Interviewer: The target is a DUF4406 domain-containing protein from Bacteroidales: MRVYISGKITGLPFDEVENNFNAAQMRLEEEGFAVVNPLDNGMPPGGKWIEHMKADIKLLMECDTIYLLNNWKHSEGAIIERYLAISLGYDVIEQIK

The starting antibody Fv is: VH: QVQLVQSGGEVKKPGASVKVSCKASGYNFNVLILSWVRQAPGQGLEWMGWIQAFLGRTKYAQKVQGRVSMTIDTHTSTANMELRSLRSDDTAVYYCAKLDHYNPLSLDDVEDVVWGQGTTVTVSS VL: DVVMTQSPLSLPVTLGQPASISCRSSQSLSKEIAYSRLSWFQQRPGQSPRRLIYKLSNRASGVPDRFSGSGSGTDFTLKISRVEAEDVGVYYCMQSFPRLYTFGGGTKVEIK

Folding the sequences together gives this model.
């Protein structure tokens, strides 16, 4: 089981983004999942949205499960990732509010 | 709204095969993941497997692995389930169903689960 | 594979009284897996099943508020606060992680 973490990055303070994604990663790893965190997508900070999105989609393709952070509905990237994951038959796990 | 309409009931002998069809309408067929579930007389629901309509990917329950084949005809928006080497304990009502509430085309994940009307398969000598 | 075990198998109830149906998983489900992947179905006599509860506790469209779902770990419960005549039927829990759909054995609700 490889889990991609999907949620809002753009428009949030970086500390909040880091807390949201890394806390989710820790919880999922405690449950025994292998986790793919898009914060570690290998892209330099400040790049174009589309290049980050392409890198993140490559990471998503390595997974079989998507974990939706509470704020996913407010992220164009997460909405795209969710659409792809569900269409490709991934398992969906939602963060508890 | 998705509607699932199944083929008519069948009577088969042990050792034969049966093919049950499930036609989907009112939805984008290509994004459907359709499950097959059977119910023997007086018994509970038993999941048999699912097929993903667009890619034709399948997953089968272990109990029927090796005897079941699920296929898609995208031209007619029809899913088919074939069960081979029938035994009397395969007598059941067979349902196709969309069991997952997640819909890629909807952000509100309130899409209803949909069941077909069921197809009775009777296996008797 | 996760096995779902329901109890009781048969539940006679008096009209207007509460009913409680238990479903136990063979493995502990994390809170987020249970939330995302646990559902309850109702099958009235002679009908196809219909969804009652999804995401552990969310009522499906058109389901009366007398139905509620809850639980954690290995123990999950469907409650009917006041049983009505139309609630007769068999109730099933289902969990679907990881993309294996596992039904409980069913609980038959009858009016006594």
């Amino acid at each position: 089981m490889r889990v991609y973490i999907s949620g809002k990055i753009t428009g949030l303070p970086f500390d909040e983004v880091e807390n949201n994604f890394n806390a989710a990663q820790m919880r999922l790893e405690e449950e025994g999942f292998a986790v793919v965190n898009p914060l570690d997508n290998g892209m330099p900070p400040g790049g174009k949205w589309i290049e980050h999105m392409k890198a993140d989609i490559k990471l998503l393709m390595e997974c079989d499960t998507i974990y939706l952070l509470n704020n996913w509905k407010h992220s164009e990237g997460a909405i795209i990732e969710r659409y792809l994951a569900i269409s490709l038959g991934y398992d969906v796990i939602e963060q508890i509010k | 709204q998705v509607q699932l309409v199944q083929s008519g009931g069948e009577v088969k002998k042990p050792g034969a095969s049966v093919k049950v069809s499930c036609k989907a309408s009112g939805y984008n067929f290509n994004v459907l993941i359709l499950s097959w579930v059977r119910q023997a007389p007086g018994q509970g629901l038993e999941w048999m497997g699912w097929i993903q309509a667009f890619l034709g990917r399948t997953k089968y329950a272990q109990k029927v692995q090796g005897r079941v084949s699920m296929t898609i005809d995208t031209h007619t928006s029809t899913a088919n389930m074939e069960l081979r080497s029938l035994r009397s304990d395969d007598t059941a009502v067979y349902y196709c169903a969309k069991l997952d509430h997640y819909n890629p085309l909807s952000l509100d994940d309130v899409e209803d689960v949909v069941w077909g009307q069921g197809t009775t398969v009777t296996v008797s000598s | 594979d996760v096995v779902m075990t329901q109890s009781p198998l048969s539940l006679p109830v008096t009209l207007g009284q509460p009913a409680s149906i238990s479903c136990r998983s063979s493995q502990s489900l994390s809170k987020e897996i249970a939330y995302s992947r646990l559902s309850w179905f109702q099958q009235r006599p002679g009908q196809s099943p219909r969804r009652l509860i999804y995401k552990l506790s969310n009522r499906a469209s058109g389901v009366p508020d007398r139905f509620s779902g809850s639980g954690s770990g290995t123990d999950f419960t469907l409650k009917i606060s006041r049983v009505e005549a139309e609630d007769v039927g068999v109730y099933y829990c289902m969990q679907s992680f990881p993309r294996l759909y596992t039904f409980g054995g069913g609980t038959k609700v009858e009016i006594k």

Where do they meet?

Designer: H: and L: mark heavy- and light-chain residues, target residues have no prefix, and numbering is sequential along each chain. The heavy chain mainly meets a helix bearing I79, R82, Y83 and I86. The light chain covers M1, F33 and a strand where hydrophobic I93 lies between acidic D91 and E94. All structures and binding outcomes here come from computation, not measurement.

Interviewer: What happens with H:D109Y, L:Y35F and L:F97L?

Designer: Predicted affinity is lower than the starting design's. In CDR-L3, L:F97 rests against M1, F33, D91 and I93, whereas leucine reaches only D91, possibly leaving that patch underfilled. L:F35 still touches E94. H:Y109 removes a negative charge near E94 but makes no lasting contact.

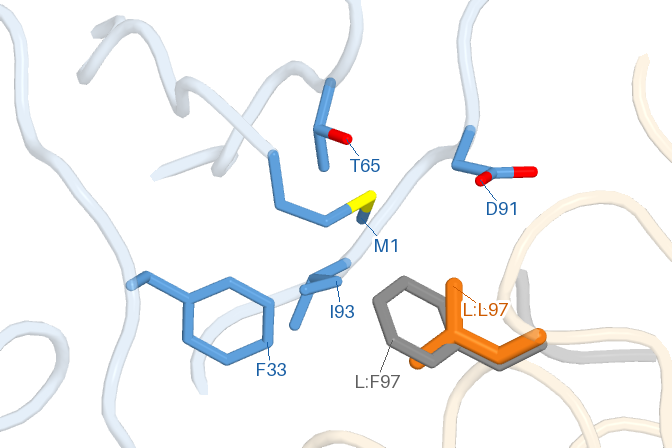
L:F97L is shown with M1, F33, D91 and I93, the old side chain gray, the new one orange and target residues blue. Here and below, any dashes link polar atoms that lie close in one sampled model; the text goes by what most predictions agree on, which may be fewer bonds.

Interviewer: And H:Y102E, L:L29Y and L:S36E?

Designer: This mutant is inferior to the start by the score. H:Y102 and L:S36 both hydrogen-bond to E94. The glutamates lose those bonds, and L:E36 sits near E94, suggesting repulsion. The L:R37 salt bridge to D91 also disappears. Neither L:L29 nor its replacement engages the target.

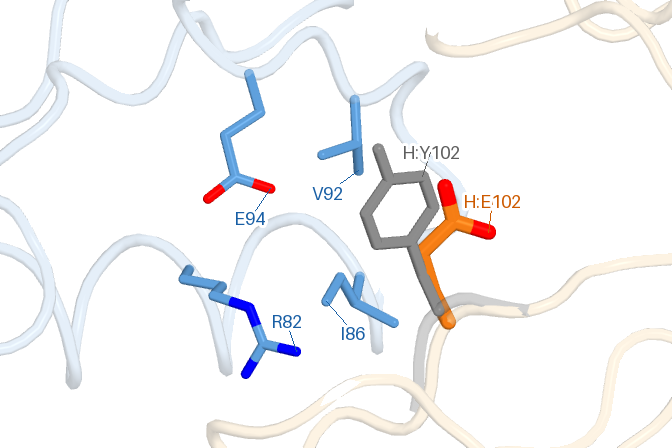
H:Y102E is shown with I86, V92 and E94.

Interviewer: What about H:P104I with L:F97N?

Designer: They are predicted to destabilize the complex. In CDR-H3, isoleucine keeps proline's contacts with Y83 and I86 and adds S87. The small, polar L:N97 loses all of phenylalanine's packing, plausibly the greater effect.

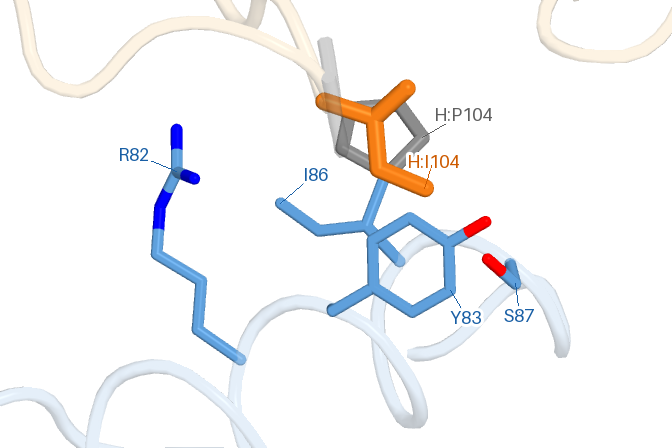
H:P104I appears beside Y83, I86 and S87.

Interviewer: How do H:S106D and L:R37E fare?

Designer: Predicted affinity drops. L:R37E replaces a salt bridge to D91 with two neighboring negative charges, a likely penalty. H:D106 keeps the hydrogen bond to R82, which uses the binder's backbone.

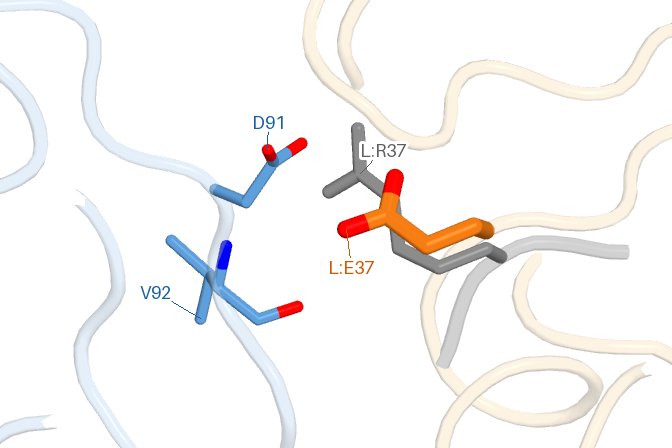
L:R37E is drawn with D91 and V92.

Interviewer: Take H:Q52W, L:P98A and L:R99W.

Designer: Predicted affinity is about unchanged, so the start remains the current lead. H:W52 trades a hydrogen bond to S87 for packing against I86 and S87. L:A98 leaves M1 and bonds to D91 through its backbone. L:W99 loses the D91 salt bridge but bonds to the G89 and Y90 backbones. Elsewhere, H:D109 gains salt bridges, so gains and losses may cancel.

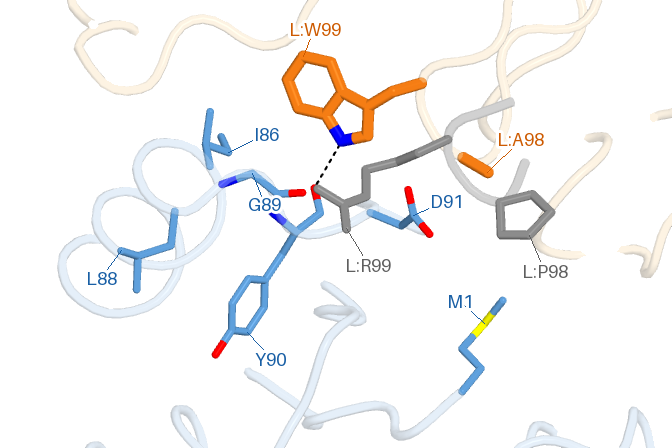
L:R99W and L:P98A appear with M1, G89, Y90 and D91.

Interviewer: What do H:Q52H and L:E32D do?

Designer: They are predicted to stabilize the complex, and both carry forward into the current lead. In CDR-H2, histidine preserves the bond to the S87 backbone. In CDR-L1, the shorter aspartate keeps hydrogen bonds to Y67 and the I96 backbone but stops packing against I96. These modest changes don't explain the gain.

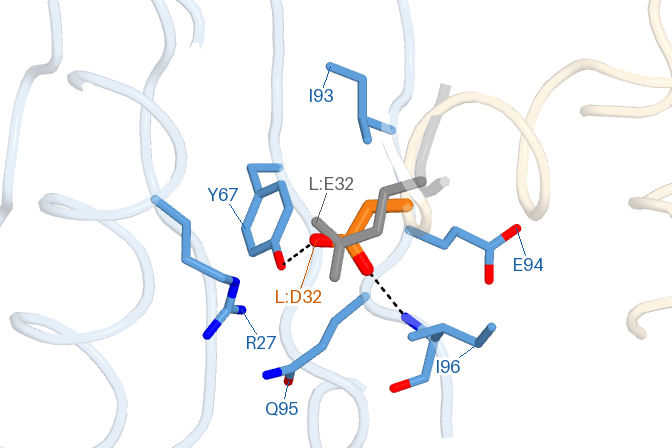
L:E32D is shown with Y67, Q95 and I96.

Interviewer: From there, H:H52R, L:S36G and L:F97A?

Designer: That mutant is far inferior by the score. No reliable bound arrangement emerges, so its contacts are unknown. Glycine and alanine remove groups that lay against I93, while arginine lengthens the side chain facing S87. Any could contribute.

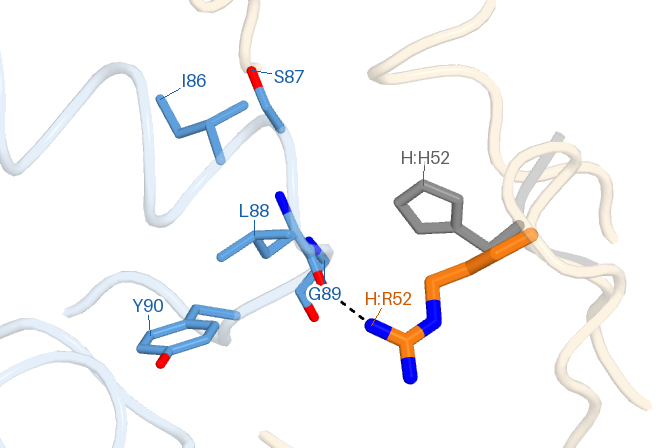
H:H52R is drawn with I86, S87 and L88.

Interviewer: And H:D109E with L:R99Y?

Designer: Predicted affinity is lower. Tyrosine lies against Y90 and D91 and retains the backbone bond to D91, but loses arginine's salt bridge and G89 bond. H:E109 no longer sits close to E94 and merely grazes R82. The earlier tryptophan mutant lost that bridge without a net cost, so the explanation is incomplete.

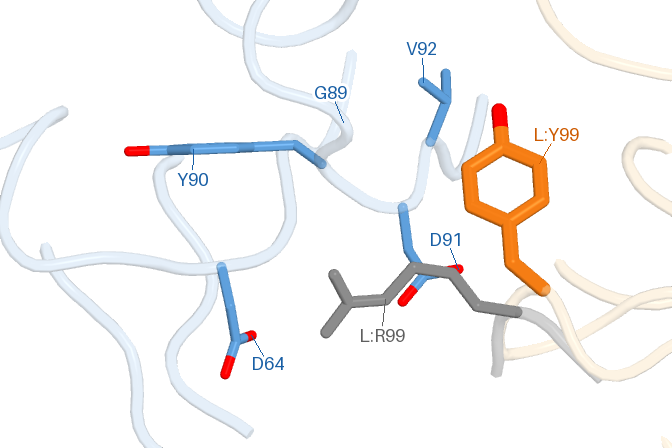
L:R99Y appears beside G89, Y90 and D91.

Interviewer: How about H:L32V and H:L107F?

Designer: The score is essentially level, and neither is kept. In CDR-H1, valine exchanges packing against I86 for glancing contacts. H:F107 holds I79 but loses W72 and the backbone bond to K73. This region seems to tolerate some change.

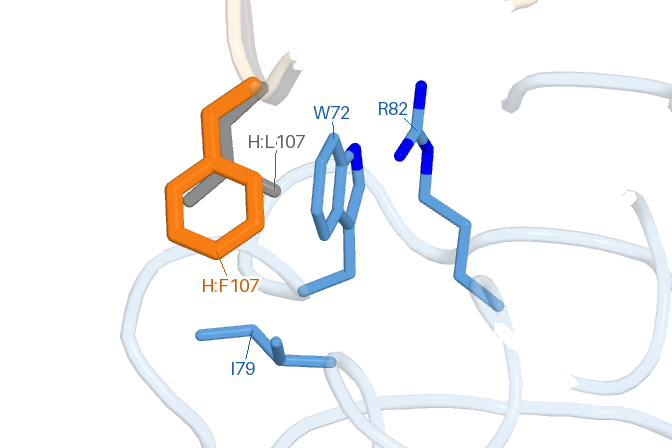
H:L107F is shown with W72, I79 and R82.

Interviewer: What follows from L:S36A and L:F97Y?

Designer: They are predicted to destabilize the complex strongly. Alanine lacks serine's hydroxyl and loses both the E94 backbone bond and I93 contact. Tyrosine keeps F33 and I93 but loses M1 and D91, perhaps because its hydroxyl fits poorly there. L:D32 also parts from Y67.

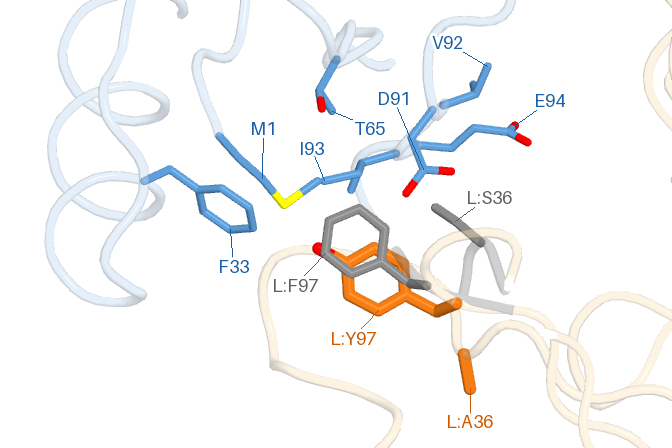
L:F97Y and L:S36A appear with M1, F33, I93 and E94.

Interviewer: And L:Y35L plus L:F97G?

Designer: Predicted affinity is much lower. L:Y35 spans E94, Q95 and I96, while leucine reaches only I96. L:G97, having no side chain, loses phenylalanine's whole patch. Removing both rings probably sacrifices too much packing.

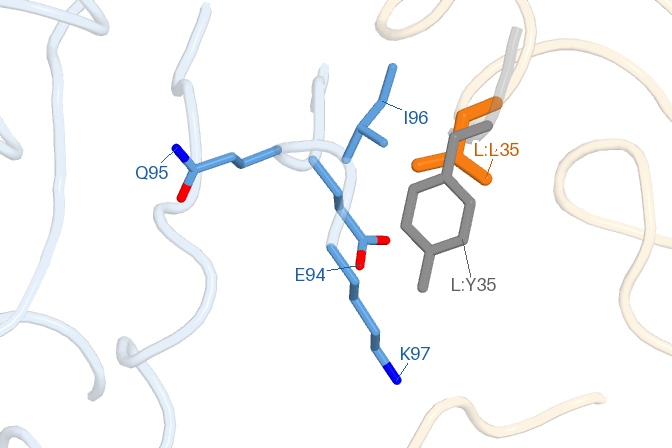
L:Y35L is drawn with E94, Q95 and I96.

Interviewer: Consider L:Y35N, L:S36T and L:F97Y.

Designer: By the score, this is far inferior. L:N35 replaces ring packing with a backbone-to-backbone bond to E94, and L:Y97 touches only I93. L:T36 loses serine's contacts despite having a hydroxyl, so shape may matter too.

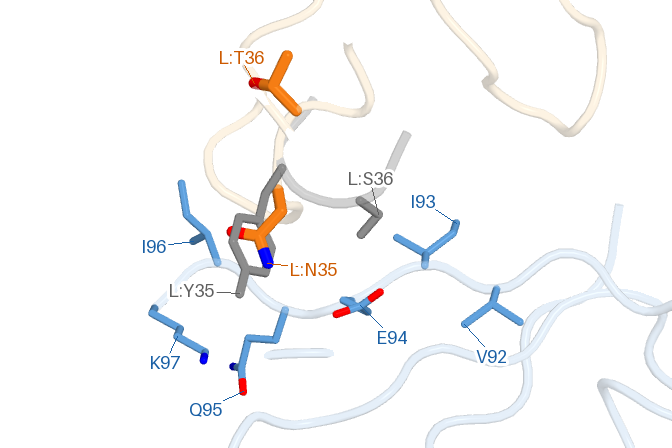
L:Y35N and L:S36T appear with I93, E94, Q95 and I96.

Interviewer: What of H:R57K, H:S106D and L:F97Y?

Designer: Predicted affinity falls sharply. Neither H:R57 nor its replacement has a steady contact here, and H:D106 retains the R82 bond. L:Y97 keeps I93 but loses M1, F33 and D91. That makes tyrosine the likeliest cause, though it is never changed alone.

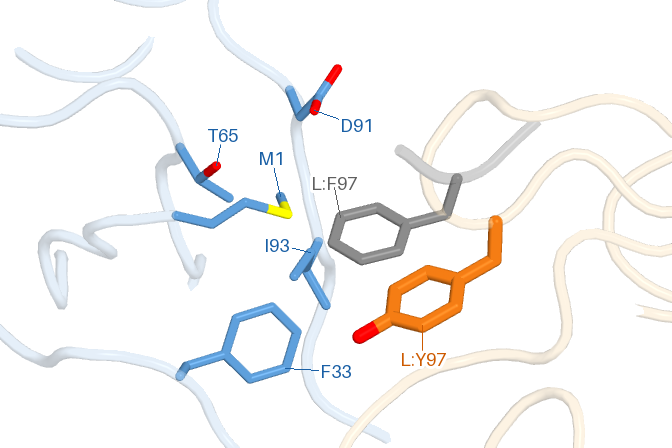
L:F97Y is shown with M1, F33, D91 and I93.

Interviewer: How do H:P104T, L:S30Y and L:R99N compare?

Designer: Predicted affinity is higher, and all three join the current lead. L:Y30 gives up serine's hydrogen bond to E31 but packs against both E31 and F33, while L:K31 gains a salt bridge to E31. L:N99 keeps its backbone bond and packing with D91, losing the salt bridge and G89 bond. H:T104 only brushes R82 and I86, where proline packed against Y83 and I86. The CDR-L1 gains may outweigh the losses, but no single substitution can be credited.

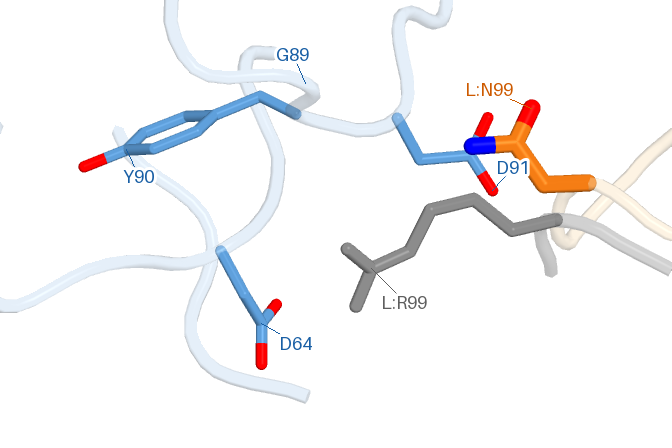
L:R99N appears beside G89, Y90 and D91.

Interviewer: And H:N103Y, H:D108G and L:S36F?

Designer: The mutant is far inferior by the score, with no trustworthy placement on the target. H:N103 and H:D108 have no steady contacts in the current lead, whereas L:S36 bonds to the E94 backbone and nestles against E94 and I96. Phenylalanine lacks the hydroxyl and may be too bulky there.

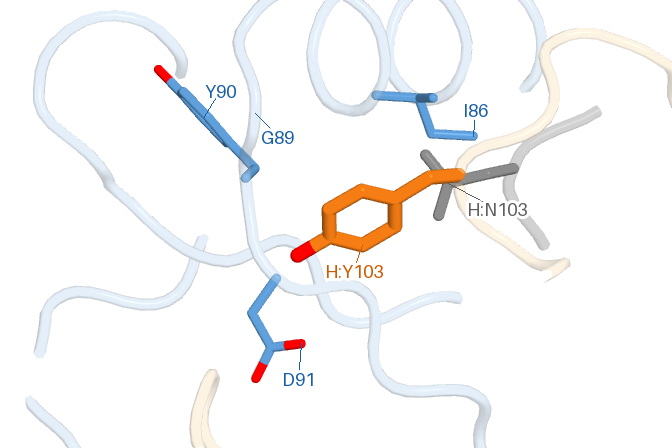
H:N103Y is drawn with I86, G89, Y90 and D91.

Interviewer: What about H:T104S with L:D32Y?

Designer: They are predicted to destabilize the complex greatly. H:S104 makes the same faint contacts as threonine. L:D32 now forms a salt bridge with R27, which neutral tyrosine replaces with packing. The L:K31 bridge to E31 and L:S36 bond to E94 also vanish, suggesting wider disruption of CDR-L1.

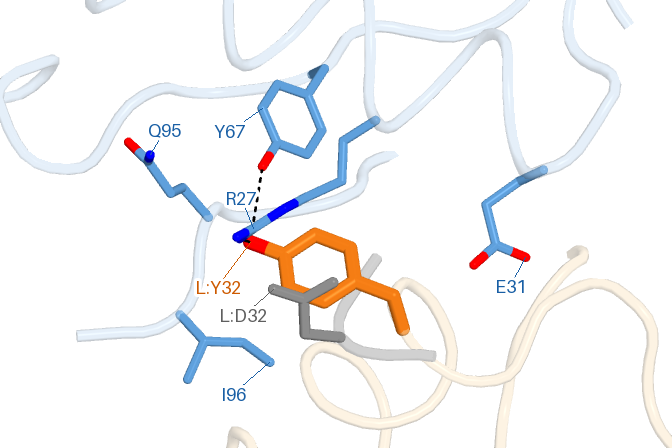
L:D32Y is shown with R27, E31 and Y67.

Interviewer: Which design comes out best overall?

Designer: The predictions favor the one carrying H:Q52H, H:P104T, L:S30Y, L:E32D and L:R99N, whose interface is confidently modelled: VH: QVQLVQSGGEVKKPGASVKVSCKASGYNFNVLILSWVRQAPGQGLEWMGWIHAFLGRTKYAQKVQGRVSMTIDTHTSTANMELRSLRSDDTAVYYCAKLDHYNTLSLDDVEDVVWGQGTTVTVSS VL: DVVMTQSPLSLPVTLGQPASISCRSSQSLYKDIAYSRLSWFQQRPGQSPRRLIYKLSNRASGVPDRFSGSGSGTDFTLKISRVEAEDVGVYYCMQSFPNLYTFGGGTKVEIK

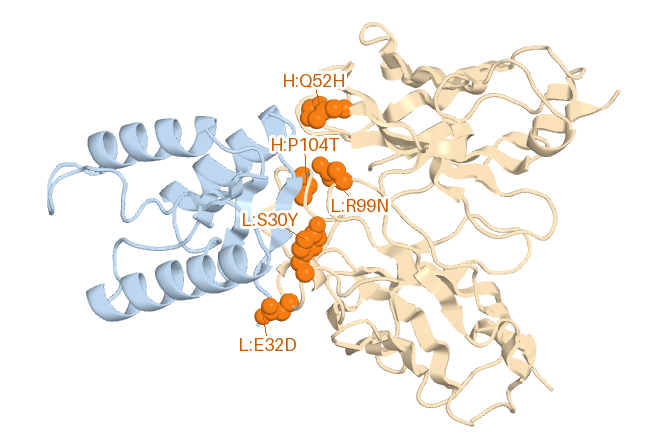
The whole complex shows the target in pale blue, the binder in pale orange and side chains differing from the start as orange spheres.

Interviewer: So what does this target want from a binder?

Designer: Since substitutions came in groups, individual preferences are inferred. The predictions favor phenylalanine at L:97, covering M1, F33 and I93, and a small serine at L:36, bonding to the E94 backbone. Every mutant changing either has lower predicted affinity, even with similar side chains.

Around them, the predictions favor complementary charges: L:R37 with D91, L:K55 with E94, L:K31 with E31 and L:D32 with R27. The rings of L:Y30 and L:Y35 and hydrophobic L:I33 add packing. On the heavy chain, H:H52 bonds to the target's backbone, H:Y102 covers V92 and H:L107 supplies a hydrophobic contact with I79. L:99 need not be charged, nor H:104 a proline. Avoid acidic side chains facing D91 or E94, bulk at L:36, and shrinking the L:F97 ring or adding a hydroxyl to it.